Scientist: The target is a bacterial [ribosomal protein bS18]-alanine N-acetyltransferase.

Target sequence: MKIEICKMQIKDLQKVLDIEKELFSEPWSAKMFVEKIINHESYVLQKSDEQEIIGYICGWKINDEFEITNLGIRKQFQRQGFGKILVEHLIKKVKNENCKIFFLEVRENNFAAQKLYEKLGFKVIGIREEYYNNPKENAVVMRLRLTENDSIYD

Starting minibinder sequence: QSPREITEKNKKEIEEILDKLFKEFPPTEKALKEIAKNLSEEFKGVEFEEAYEIGKKIAEKKEEERQ

Here is the predicted structure of the unmutated complex.
């Protein structure tokens, strides 16, 4: 199976929305994804031969920091390293634009996602109380600060 | 496929995309232009003006349906 990462396009939108609705109780709207496609950073991971979308990542720059806003991997492809591939790609792309701080929020009980981000060098820096709904749940705020010695992102 | 066949297929696909998209939200003129620009870059053989006119007609139709 050959995989590739491509910039997210408007033609990908329906498939991305289908995945988003499968994964999240409060899915983003089409409008929210379009805004990321046009103005910010968004990528898809797909099978090269079928152009089947495996997953996606979105984010945006806030001052000199970068927020990862969405990471979705189709359930059948989870726990196979694809989330790591997308996050690494985004970090590598954005660090060349003078951004060295990345942050995100994740549900407090989403231990799998937290472990993924910890392996990538993110550290917990705070909690936002009752940040999520359906169910109501705290968010863990995680941050990655790149240094000269972070060669995996060169 | 000939260049003409590719262009007509791409225009039809743009129509389908925009029909679904503008059902969910009415675009502002700025948004319509930005979306059309992106689609003309994504689909070979469809110029900005063509994508824009397709989008404008669909947006107007969706607005009439809401009335």

Colleague: All structures and outcomes here are computed predictions, untested by experiment.

Scientist: What does E34Q do? E34, on the binder's second helix, rests against target I38.

Colleague: It gives a predicted gain, so this variant becomes the parent sequence. Q34 still rests against I38, so the contacts don't explain the difference. A neutral amide may suit that hydrophobic neighbour better than a negative charge.

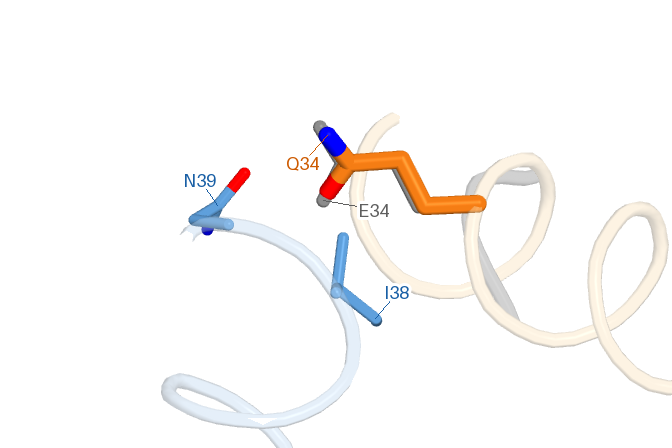
Binder change E34Q near target I38 and N39, with the old side chain gray, the new one orange and target residues blue. In every panel, a dashed line is a polar contact in that particular model; the text counts only contacts that most of the models share.

Scientist: What about K9E, P26L and A31F together? None of the old residues has a steady target contact.

Colleague: The variant ranks better, and all three changes carry forward. Only F31 reaches the target, at V34. Binder I35 gives up V34, while binder L21 gains target A30. The aromatic ring plausibly covers hydrophobic surface that alanine cannot reach, though its contribution isn't isolated.

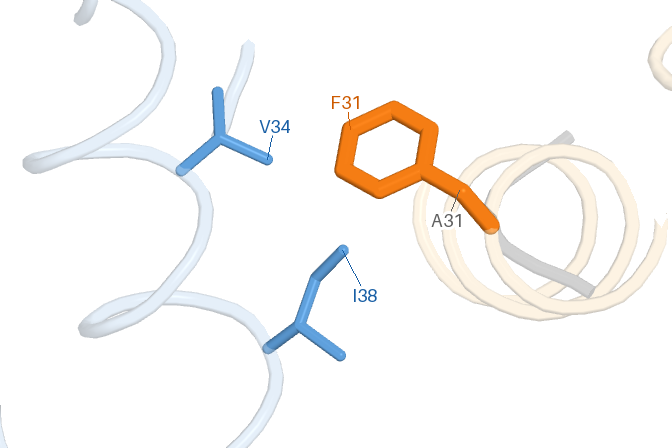
Binder change A31F with target V34 and I38.

Scientist: And L21Y with E42L? Binder L21 lies against target A30 and V34. Binder E42 touches target Q9 and I10 and hydrogen-bonds to the backbone of I10 and K11.

Colleague: That is a large predicted loss, and the parent sequence stays. The binder has no reliable placement. Leucine's side chain cannot make glutamate's hydrogen bonds, and tyrosine may crowd position 21, so either could be responsible.

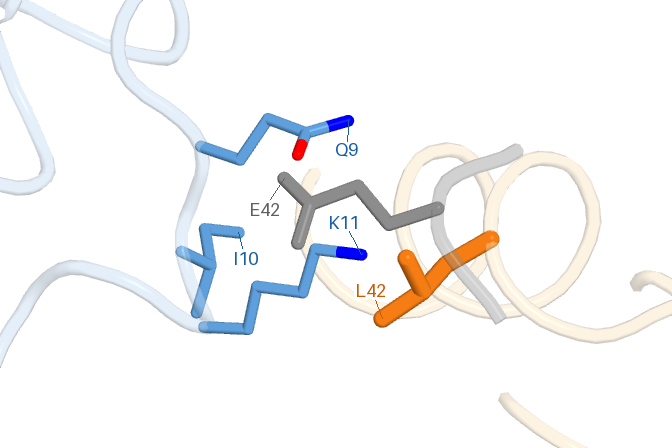
Binder change E42L overlaid on the parent's pose, with target Q9, I10 and K11.

Scientist: How do Q34T and L39E fare? In the current parent, Q34 touches target I38 and hydrogen-bonds to target N39, while L39 contacts target I10.

Colleague: They rank far worse and are dropped. The binding arrangement becomes uncertain. Glutamate would put a charge against hydrophobic I10, and threonine may be too short to reach N39.

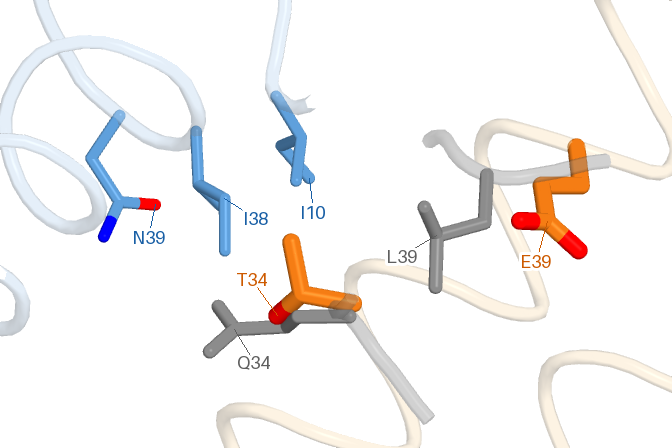
Binder changes Q34T and L39E overlaid on the parent's pose, with target I10, I38 and N39.

Scientist: Binder I35 and L39 both sit against target I10. What happens with I35L and L39K?

Colleague: The variant is predicted to bind much more weakly, so neither is kept. No dependable complex emerges. Both charges tried at position 39 accompany losses, which suggests that I10 needs a nonpolar partner, but each comes with another change.

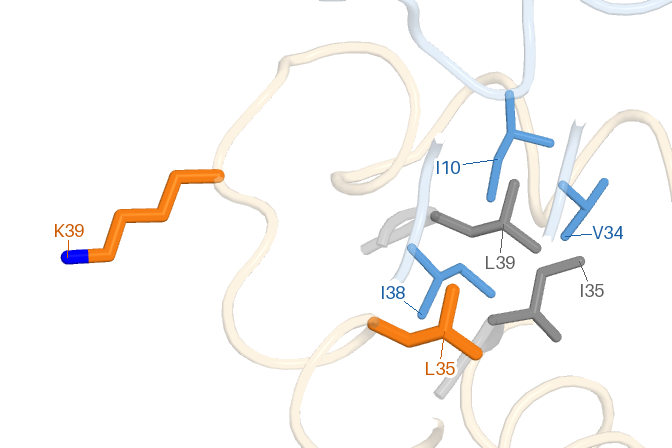
Binder changes I35L and L39K overlaid on the parent's pose, with target I10, V34 and I38.

Scientist: What about E13D with F43M? E13, on the binder's first helix, grazes target K11, and loop residue F43 lies against that same lysine.

Colleague: The pair is predicted to impair binding greatly and is discarded. Neither new residue holds a steady contact. Binder I35 regains target V34, but binder E42 loses its packing against target I10 and its hydrogen bonds to the target backbone. The ring at 43 may help position its neighbour.

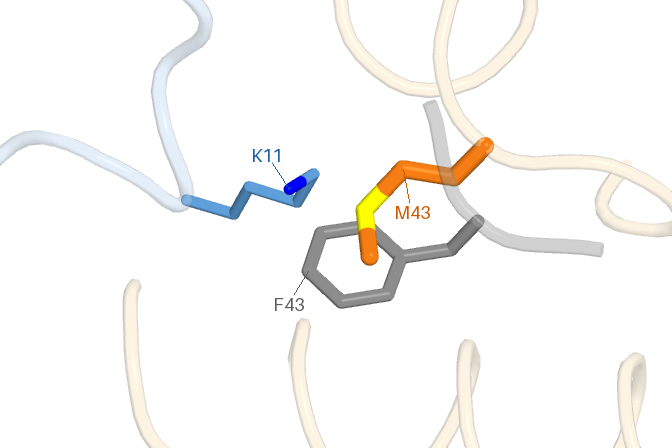
Binder change F43M with target K11.

Scientist: And I58V with K62H? Both sites are on the binder's third helix, without lasting target contacts.

Colleague: This variant ranks better and becomes the parent sequence. V58 and H62 don't engage the target either, so the contacts offer no explanation. An effect on the binder's own fold is possible.

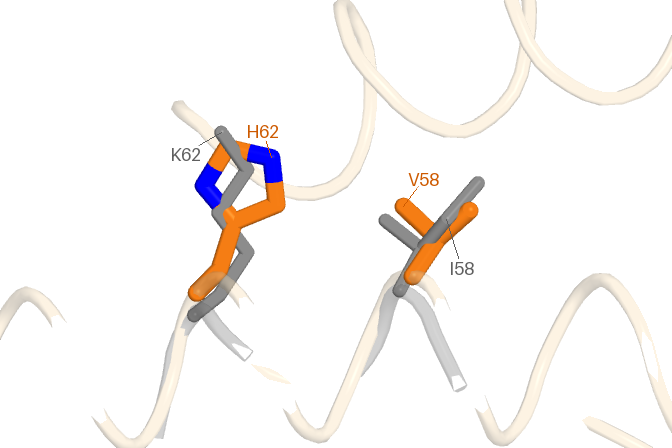
Binder changes I58V and K62H, with no target residue near enough to draw.

Scientist: What do K20Q and F31I do? Binder K20 brushes target Q14, and F31 covers target V34.

Colleague: They bring a large predicted loss and are left out. Q20 still brushes Q14, while I31 only skims target K31 and V34. Binder E24 and F25 take over target A30 from L21, and F25 also reaches V34. Binder N38 loses target I38, and E42 loses its hydrogen bond to target I10. The smaller side chain at 31 may let the binder shift, though K20Q could contribute.

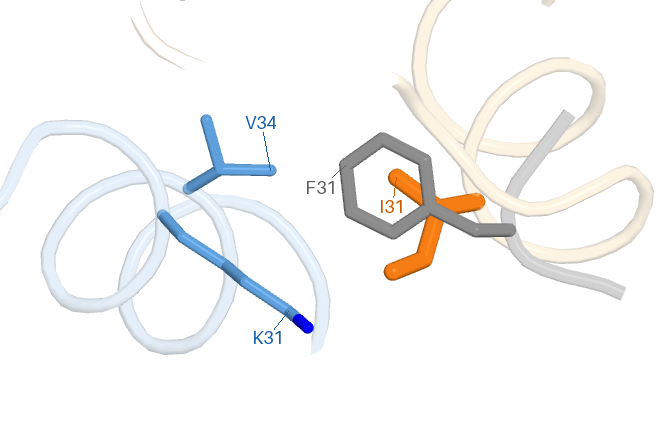
Binder change F31I with target K31 and V34.

Scientist: How about K44P, at a binder loop position with no regular target contact?

Colleague: The ranking is essentially unchanged, so the parent sequence keeps K44. Proline makes no steady contact either, and the loop seems to tolerate its rigidity.

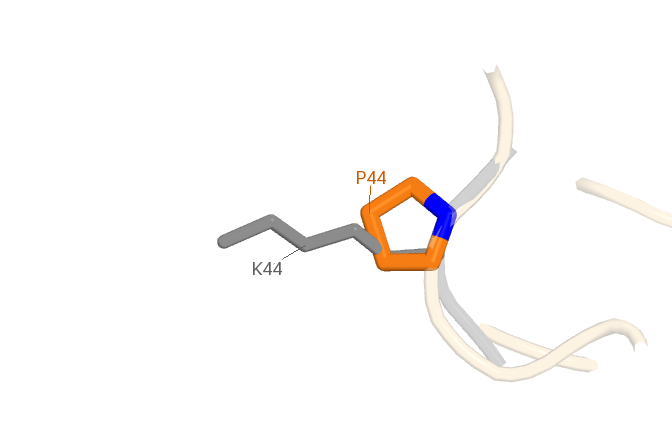
Binder change K44P, with no target residue within drawing range.

Scientist: What if F43L replaces the ring lying against target K11?

Colleague: It is predicted to bind more weakly, so F43 stays. Leucine only grazes K11, and binder N38 loses target I38. A broad aromatic face probably covers the hydrocarbon part of lysine better than a branched side chain does.

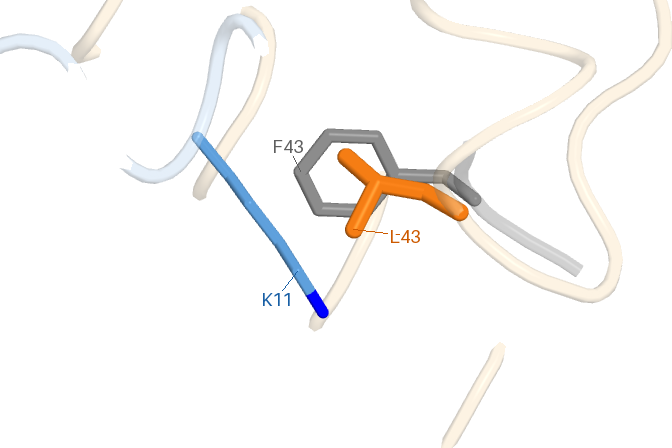
Binder change F43L with target K11.

Scientist: And F25L with N38D? Binder F25, in a loop, contacts target K31, while N38 on the second helix touches target I10 and I38.

Colleague: That combination ranks far worse and isn't retained. Where the binder sits becomes unclear. Removing a ring from a lysine could be costly, as could placing a charge beside isoleucines, and this variant cannot separate the two.

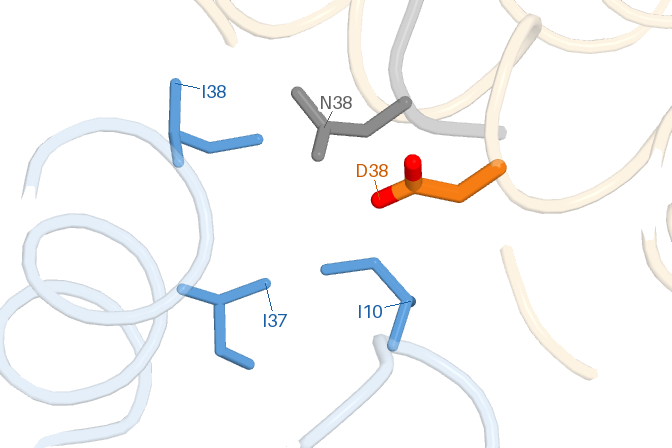
Binder change N38D with target I10, I37 and I38.

Scientist: What comes of T7A, E13K and A51T? Binder T7 and A51 lack steady target contacts, and E13 lightly touches target K11.

Colleague: The predicted loss is large, and the parent sequence stands. None of the new residues engages the target, so the contacts explain little. Binder K13 might repel target K11, or the other changes might disturb the first and third helices.

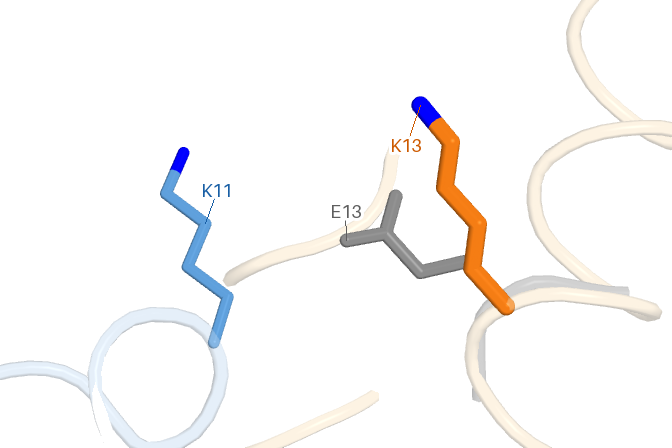
Binder change E13K with target K11.

Scientist: What does E42L do alone? That glutamate sits against target Q9 and I10 and hydrogen-bonds to the I10 and K11 backbone.

Colleague: It is predicted to impair binding severely, so E42 remains. The binder can no longer be placed with confidence. The carboxylate likely anchors it by accepting hydrogen bonds from backbone NH groups, which leucine's side chain cannot do. This change could account for the earlier loss with L21Y, leaving tyrosine's effect unknown.

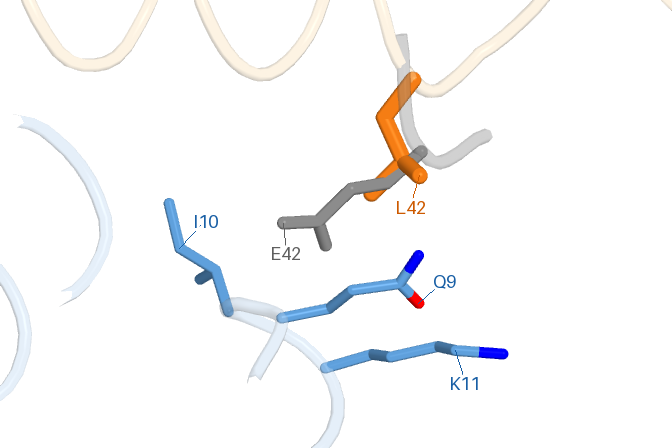
Binder change E42L with target Q9, I10 and K11.

Scientist: And F43M by itself, where the ring meets target K11?

Colleague: It ranks far worse and is set aside, so the earlier loss doesn't require E13D. Methionine, like leucine, hardly reaches K11, which supports a preference for the ring. The contacts don't show why methionine costs more, though its flexibility may matter.

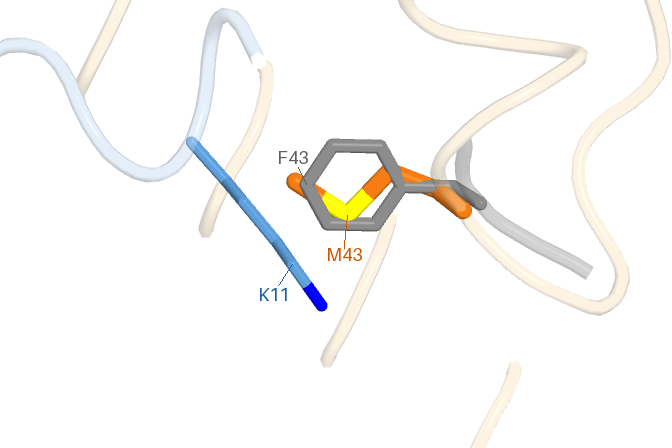
Binder change F43M beside target K11.

Scientist: How does K44P fare with E60K, on the binder's third helix? Neither old residue has a persistent target contact.

Colleague: Together they are predicted to improve binding, and both are kept. Neither new residue engages the target, and binder N38 eases off target I38, so the contacts don't account for the gain. Since K44P alone is neutral, E60K or the pairing probably helps indirectly.

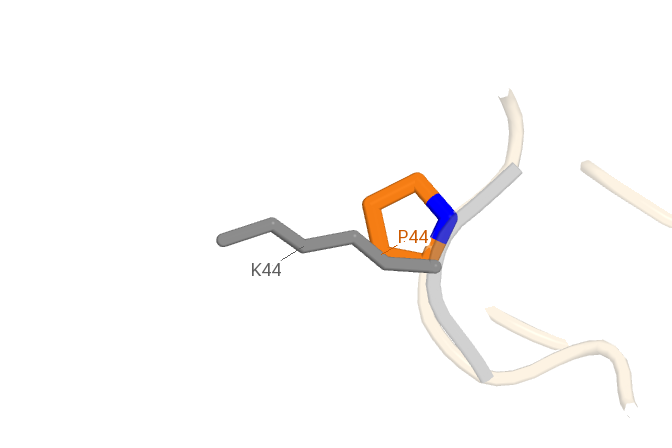
Binder change K44P, with no target residue close enough to show.

Scientist: What about F22Y, N38D and E42L? Binder F22 has no steady target contact, and N38 now just skims target I10, I37 and I38. E42 retains its contacts at target Q9, I10 and K11, and its own backbone also hydrogen-bonds to K11.

Colleague: The variant is predicted to bind far more weakly and is dropped. It has no trustworthy placement. E42L alone has that effect in the previous parent, so little can be inferred about the other two changes.

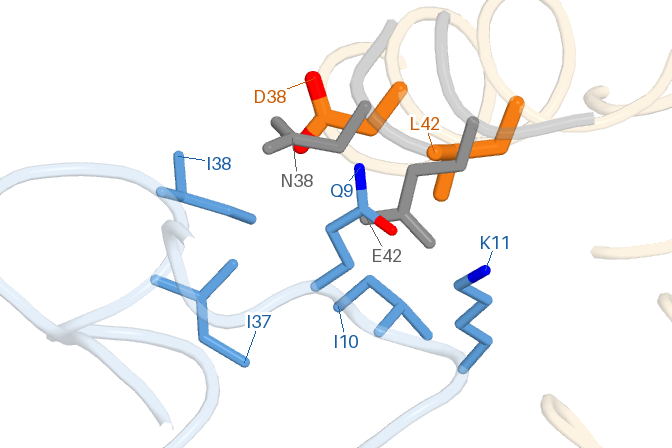
Binder changes E42L and N38D with target Q9, I10, K11, I37 and I38.

Scientist: Which design ranks best overall?

Colleague: The one carrying K9E, P26L, A31F, E34Q, K44P, I58V, E60K and K62H. It ranks far better than the start, with a confidently predicted interface.

Its sequence: QSPREITEENKKEIEEILDKLFKEFLPTEKFLKQIAKNLSEEFPGVEFEEAYEIGKKVAKKHEEERQ

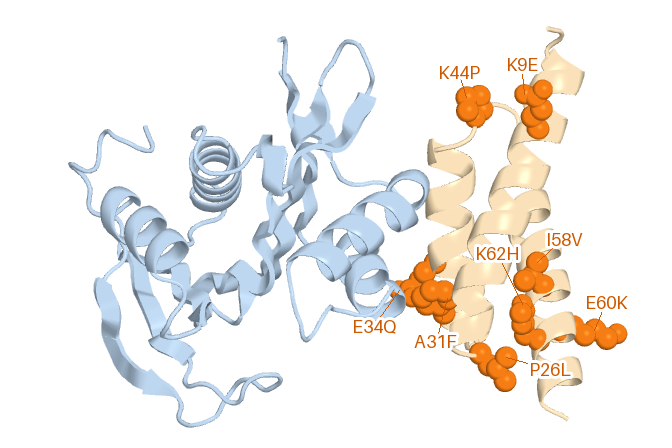
The final complex, with the target pale blue, the binder pale orange and side chains that differ from the start as orange spheres.

Scientist: What does this target want from a binder?

Colleague: The predictions favor hydrophobic packing beside a polar anchor. The clearest preferences are glutamate at binder position 42, hydrogen-bonding to the backbone of target I10 and K11, and phenylalanine at 43, against target K11.

Binder I35 and L39 supply aliphatic side chains for target I10, and binder L21 does so for target A30 and V34. The binder's aromatic F31 and F25 cover target V34 and K31, respectively. These preferences are less certain because they rest on combined changes. Beside target I38, neutral glutamine at binder position 34 is favored over glutamate.

The predictions argue against leucine at binder position 42 and leucine or methionine at 43. More tentatively, they disfavor charges at 39, aspartate at 38, lysine at 13, and smaller side chains in place of the rings at 25 and 31.